Engineer: The target is SoxR, a bacterial redox-sensitive transcriptional activator of the MerR family: MPAHELTIGQVASRTGLSVSAIRYYEKEGLVFAHRNAGGQRRFPRSALRRLSFVIAAQKFGFTIARIRDVLSELPEDEAPSAKAWHAVALEFRADLDRKIAALEALRDNLEGCIGCGCLSMKNCKIYNRDDEAAREGPGPRVLRGI

The starting design is a 78-residue minibinder: GPLTKDEALELKLEAELRELDAFFDSIPPSPNDDEDDDDGLTEAQRARRAANFAELERMAVDQFIEFGALGEAYDANQ

This is the structural model for those sequences.
Amino acid sequence: MPAHELTIGQVASRTGLSVSAIRYYEKEGLVFAHRNAGGQRRFPRSALRRLSFVIAAQKFGFTIARIRDVLSELPEDEAPSAKAWHAVALEFRADLDRKIAALEALRDNLEGCIGCGCLSMKNCKIYNRDDEAAREGPGPRVLRGI
Amino acid sequence: GPLTKDEALELKLEAELRELDAFFDSIPPSPNDDEDDDDGLTEAQRARRAANFAELERMAVDQFIEFGALGEAYDANQ
């Protein structure tokens, strides 16, 4: 076999991905193979690094379509440089920052919609009406172990 | 000469990517896999693939997080 080319089974073994997942990623344009004379898939070694970033990005909740768009700036047939991968990571980080900001805004609006927050929370059965009684120890006794 | 901050960050990223390559190289070659499918695996082969995936996922997630930390250092250097 030519140096640095992998069969689909070798990719599956090294990544732990199923063969069906690798075929799906190829179909979706996340990893690229060529066909040899026998019609069999052959993957460049750089596919292993690509799949590593796909796995991580999916773990953080990115869609396949978004991952494909970000990775489309990388060469299909060459190992990307560390600088190229850093640029990809910056794009994903910017997406994460936007998601975090959106979730924080939602959380803050929900807290405001709960109404007069301190009184509403103080009417909760977890705390008495005036929990400011001086304590020799920390916090309400019912919550100390939590 | 002494490395710039950008050069040092790129060298650290390259070292992280080489560790990932070393992980892949540590996995023994499989026998003929061109006709391999997911239904033909023994329990031992499934266990090895699950272990390989778990280790890869941990490494890839850690590197993804570190890329964010390197990005902050890089941006602060602008």

Where do they meet?

Analyst: Binder helix 1 lies against target R14, R45, R49 and A82 to H86. An acidic loop reaches target G9 and S18 to S20, and helix 2 crosses target I55, K59 and F60 toward A89 and R93. The structures and binding effects, however plausible, are predictions rather than measurements.

Engineer: What does E14A+R18E+D21R+F24T do in helix 1?

Analyst: It is predicted to weaken binding greatly, and the mutant has no reliable placement. Binder D21 originally pairs with target R49, while F24 rests on target R14 and L48. Charge repulsion and lost aromatic packing are plausible causes, though inseparable from the other mutations.

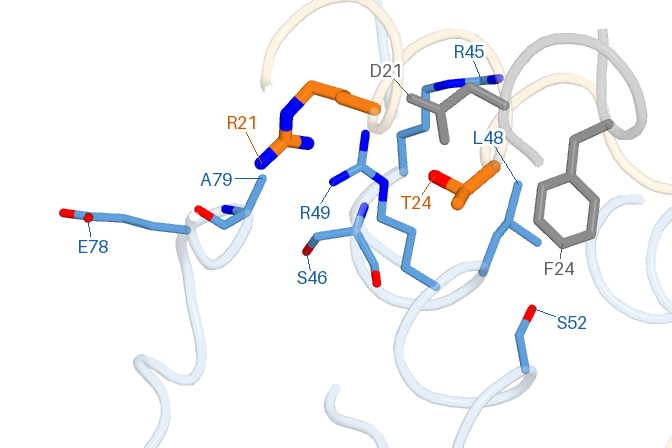
F24T and D21R overlaid on the starting pose, with old side chains gray, new ones orange and target residues, including L48 and R49, blue. The close-ups each come from a single predicted structure, whose polar contacts are dashed; a bond that most other predictions lack is treated as absent in the text.

Engineer: And binder R49F, in helix 2?

Analyst: It underperforms badly in silico. The arginine lies against target A12 and S13, whereas phenylalanine yields no dependable pose. This spot may prefer a flexible, polar side chain.

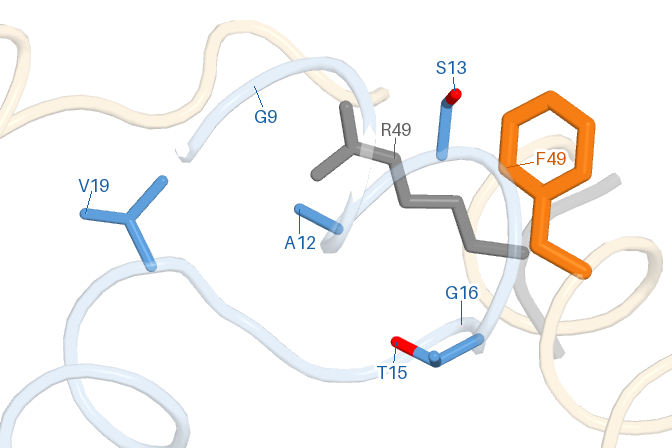
Binder R49F beside target A12 and S13.

Engineer: What about L13V+L17F+D33G+G68F?

Analyst: That is predicted to be harmless, without displacing the starting design. Binder V13 and F17 both meet target W85. G33 gives up a contact with target G9, and F68 trades a backbone hydrogen bond to target R93 for packing against A89, F92 and L96. Gains and losses may cancel.

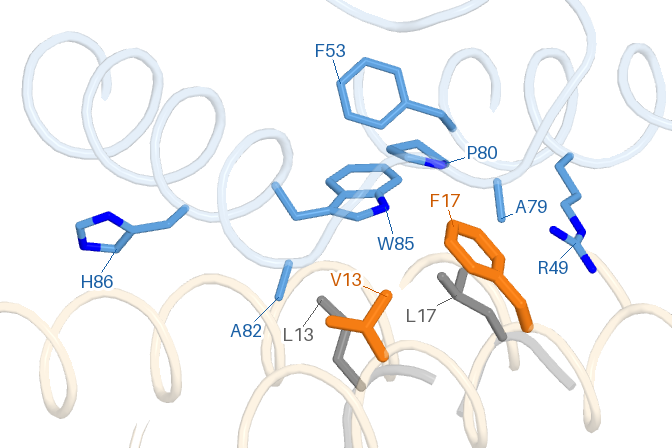
L17F and L13V near target R49, A82 and W85.

Engineer: How does D36L+R49N+L56F+L70F fare?

Analyst: It is predicted to be very harmful. Binder F56 adds contacts with target L51 and S52, but N49 leaves target A12 and S13, and loop residue D38 loses its hydrogen bonds to the target backbone at V19 and S20. Extra packing apparently cannot replace those anchors.

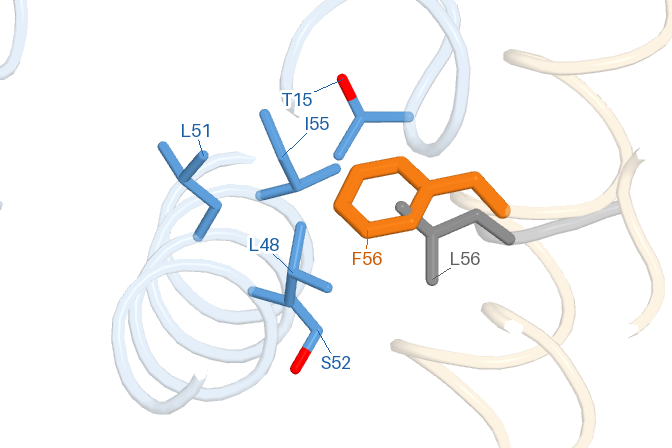
L56F among target T15, L51, S52 and I55.

Engineer: And L20S+D25M+L56V+L70R?

Analyst: This mutant falls far behind in silico. Binder M25 cannot keep the aspartate's salt bridge to target R45, and the shorter V56 no longer reaches target I55. Either loss could contribute.

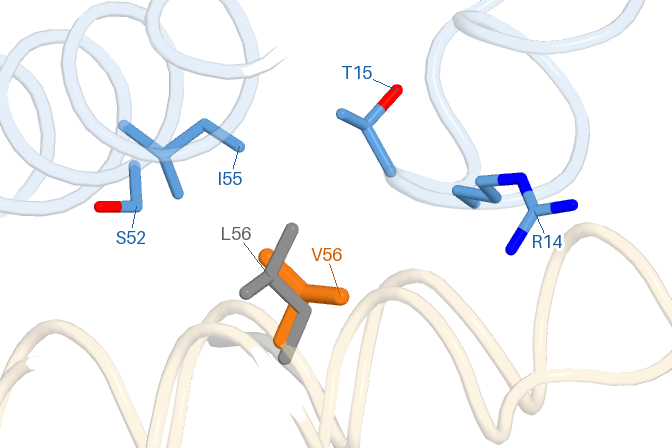
L56V near target T15 and I55.

Engineer: What happens with E14D+L17I+F24Y+F67Y?

Analyst: Binding is predicted to weaken sharply. The original residues touch target A82, W85, L48 and A89, among others. The substitutions look conservative, and without a trustworthy pose, contacts cannot explain the result.

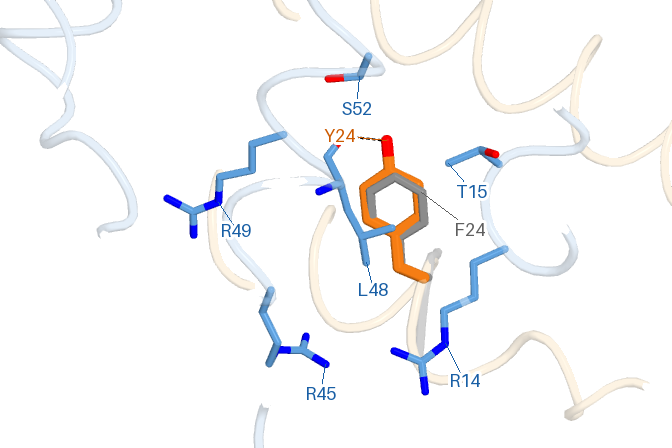
F24Y beside target R14 and L48.

Engineer: What does E35K do in the loop?

Analyst: It outperforms the start in silico and becomes the current lead. Binder E35 only grazes target Q40, and K35 only grazes target I8 and G9. Elsewhere, the binder backbone gains a hydrogen bond from D36 to target R23 and loses one from G68 to target R93. Lysine may ease repulsion within the acidic loop, helping it settle.

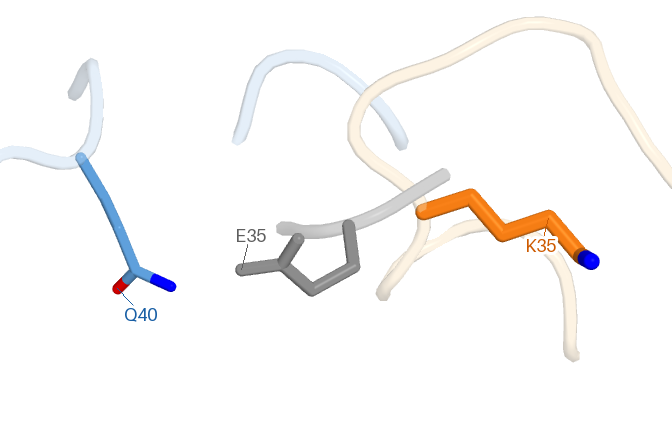
E35K shown with target Q40.

Engineer: On that lead, what about E57D in helix 2?

Analyst: It is predicted to be very harmful. Binder E57 lies on target I55 and forms a salt bridge with K59, while the mutant has no convincing pose. Aspartate keeps the charge but is one methylene shorter, so reach probably matters.

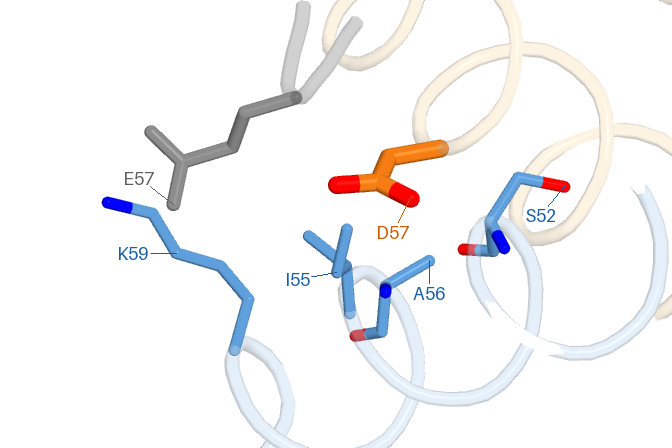
E57D overlaid on the lead's pose near target I55 and K59.

Engineer: And E57Y?

Analyst: It too underperforms heavily in silico, with no reliable placement. Tyrosine has length, but its neutral, rigid ring seems a poor substitute for a flexible acid beside target I55 and K59.

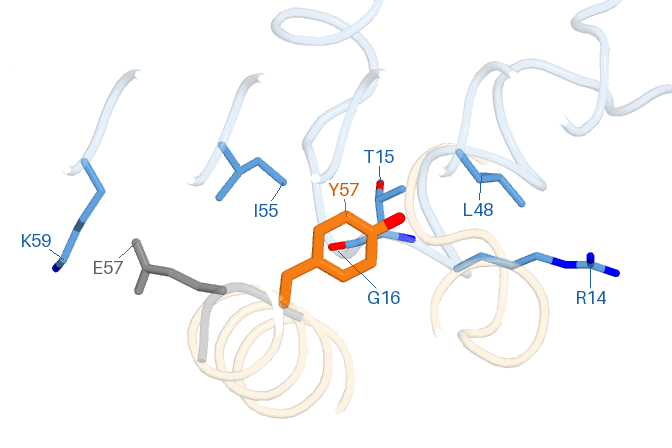
E57Y overlaid on the lead's pose near target T15, I55 and K59.

Engineer: How about L20R+F24L+D36Y+F67L?

Analyst: The combination is predicted to weaken binding severely. In the lead, binder L20 touches target S52, F24 covers target R14 and L48, and D36 bonds to target R23. Disturbing these could matter, but the mutant's position is too uncertain to tell.

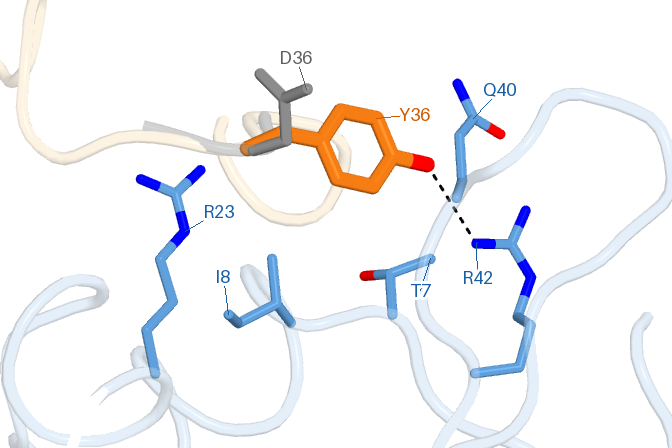
D36Y near target I8, R23 and Q40.

Engineer: And E10Q+E14K+V61L+L70E?

Analyst: It underperforms by a wide margin in silico, again without a dependable pose. In the lead, binder E10 and E14 touch target K83 and A82, and V61 fits against target A56, K59 and F60. Leucine might crowd that patch, though the charge changes could equally be responsible.

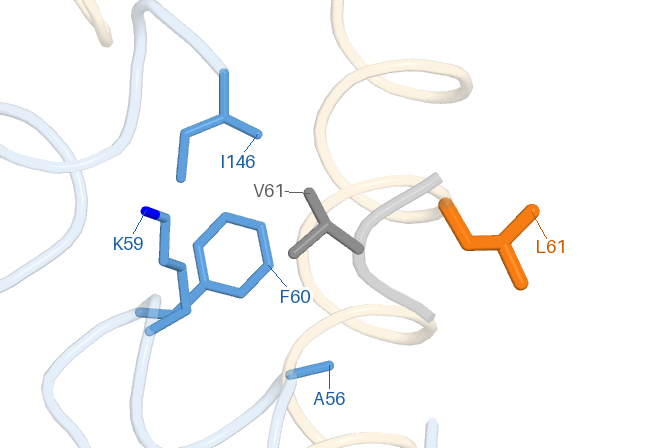
V61L overlaid on the lead's pose beside target A56, K59 and F60.

Engineer: What does D21N do alone?

Analyst: It is predicted to weaken binding. The helix 1 salt bridge to target R49 disappears, and asparagine merely brushes target R45. Because the two side chains are similar in size, the negative charge is probably what counts.

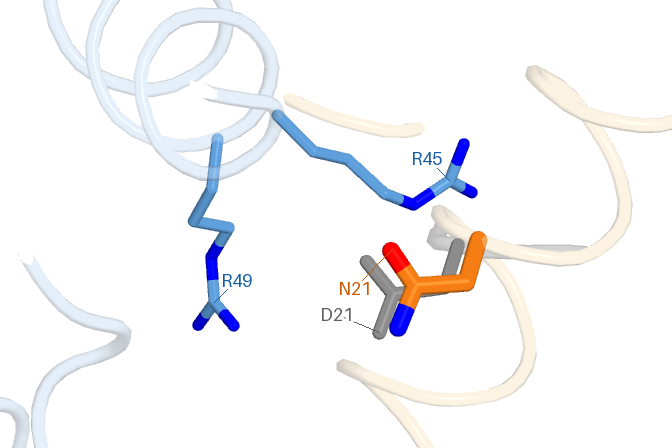
D21N with target R45 and R49.

Engineer: What about E16F+Q63F+F67Y+G71A?

Analyst: It is predicted to strengthen binding greatly and becomes the current lead, retaining E35K. Binder positions 16 and 63 go from having no steady partner to packing against target F53 and A89, respectively. Y67 spreads across target A89, L90 and R93, where phenylalanine only skims A89, and A71 meets target R93.

A broader hydrophobic face plausibly outweighs lost contacts, such as binder I65 with target F60. No single mutation can take the credit, and F67Y also appears in an earlier mutant that fares poorly.

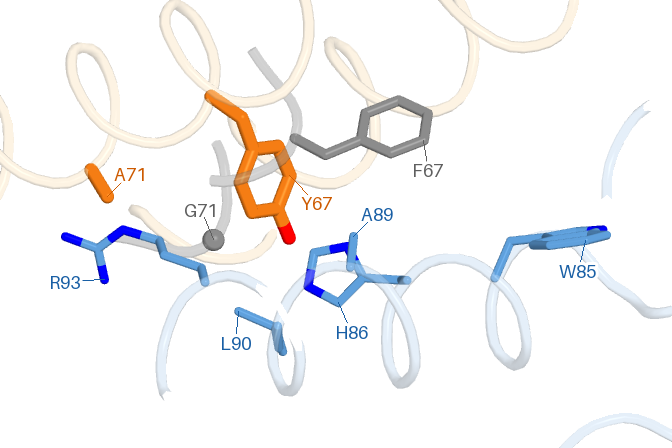
F67Y and G71A beside target A89, L90 and R93.

Engineer: From there, what does L9A do in helix 1?

Analyst: It underperforms the current lead in silico. Binder L9 lightly touches target H86 and L90, and alanine has no steady contact. So small a loss hardly explains the outcome, although leucine might also support neighbouring binder side chains.

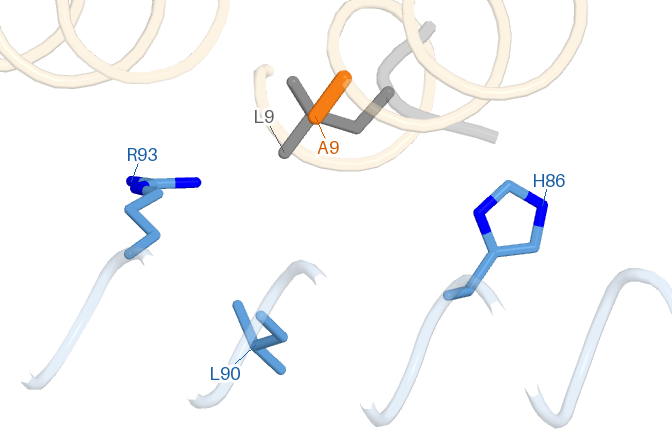
L9A near target H86 and L90.

Engineer: And L9S+L17F+L56F+E57R?

Analyst: That is predicted to be harmful. Binder R57 still reaches target I55 but puts positive charge beside K59. S9 loses its light contacts, F17 leaves target W85, and binder F16 leaves target F53. Wider packing by F56 again seems insufficient to compensate.

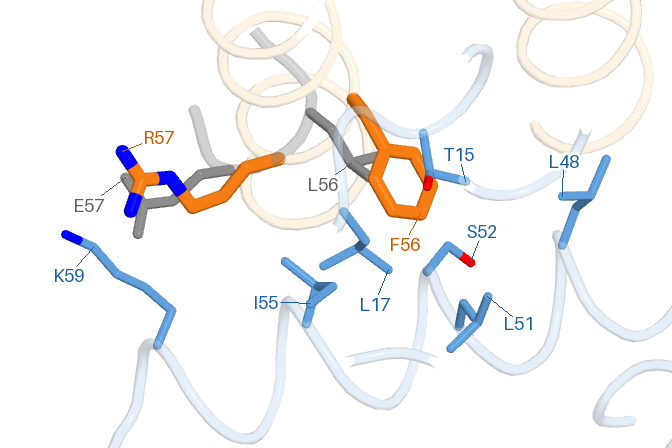
L56F and E57R near target L51, I55 and K59.

Engineer: How does F24Q+N52S+F64Y+E72W compare?

Analyst: Binding is predicted to weaken. Binder Q24 gains a hydrogen bond to target S52, but binder S52 lacks asparagine's bond to the target S13 backbone. Y64 loses target F60, and W72 forfeits the salt bridge to target R93. Binder F16 and F63 also lose their packing, so several causes are possible.

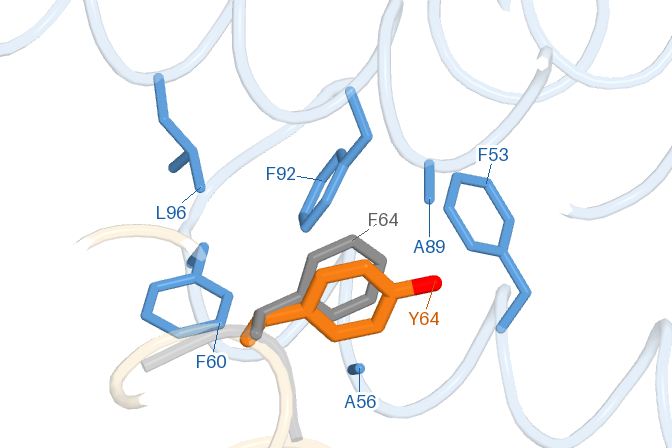
F64Y among target F53, A56, F60 and F92.

Engineer: What about E10I+L13P+L17F+I27V?

Analyst: This mutant underperforms in silico. Binder I10 loses target H86, and P13 shifts from target W85 and H86 to A82, while F17 and V27 keep their positions' partners. Proline may distort helix 1, which would fit the accompanying loss of contacts at binder F16, F63 and Y67.

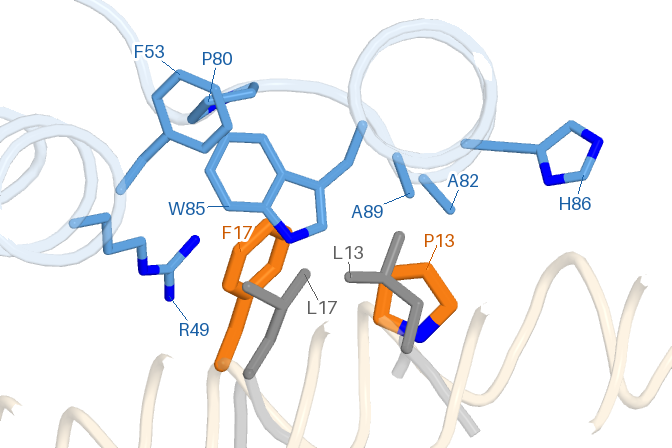
L17F and L13P near target A82, W85 and H86.

Engineer: And E72D, in helix 2?

Analyst: It is predicted to be harmless, and the lead stays unchanged. Aspartate keeps the salt bridge to target R93, while binder Y67 and the G68 backbone gain hydrogen bonds to target H86 and R93. Unlike position 57, this one appears to accept either acid.

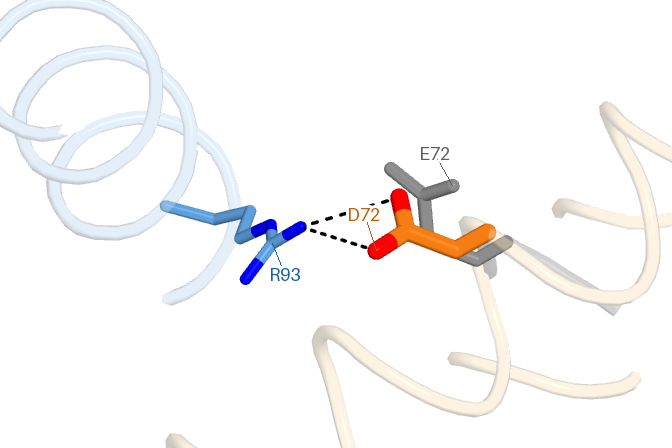
E72D beside target R93.

Engineer: Which design is best overall?

Analyst: The one carrying E16F+E35K+Q63F+F67Y+G71A, which far outperforms the start in silico: GPLTKDEALELKLEAFLRELDAFFDSIPPSPNDDKDDDDGLTEAQRARRAANFAELERMAVDFFIEYGALAEAYDANQ

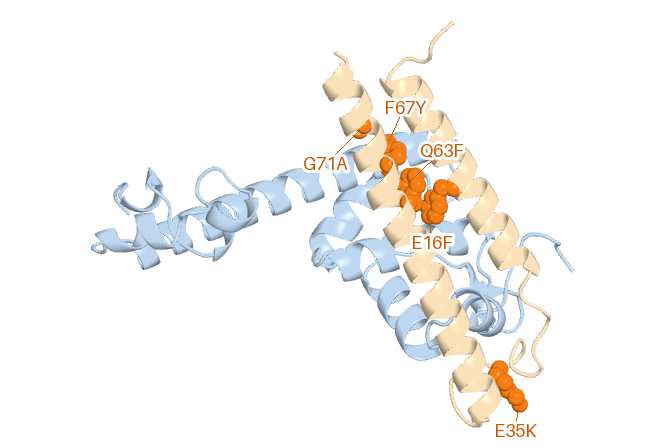
The final complex, with the target pale blue, the binder pale orange and side chains that differ from the start as orange spheres.

Engineer: So what does this target want from a binder?

Analyst: The predictions favor a broad hydrophobic face. Binder F16, F63, F64 and Y67 supply aromatic rings around target F53, F60, A89 and F92, with a small A71 against target R93. Binder L13 and L17 cover target W85, F24 covers target R14 and L48, and L56 and V61 offer aliphatic packing from target I55 to F60.

Around that face, they favor acids near the target's basic residues: binder D21 at target R49, probably D25 at target R45, glutamate at binder 57 near target K59, and either acid at binder 72 for target R93. They also favor lysine at binder 35, arginine at binder 49 and, less certainly, intact hydrogen bonds from binder D38 and N52.

The changes to avoid, in these predictions, are neutralizing binder D21, shortening E57 or L9, and placing an aromatic ring at binder 49 or 57. Proline in helix 1 and positive charge beside target K59 also look unfavorable, though that evidence comes only from combined mutations.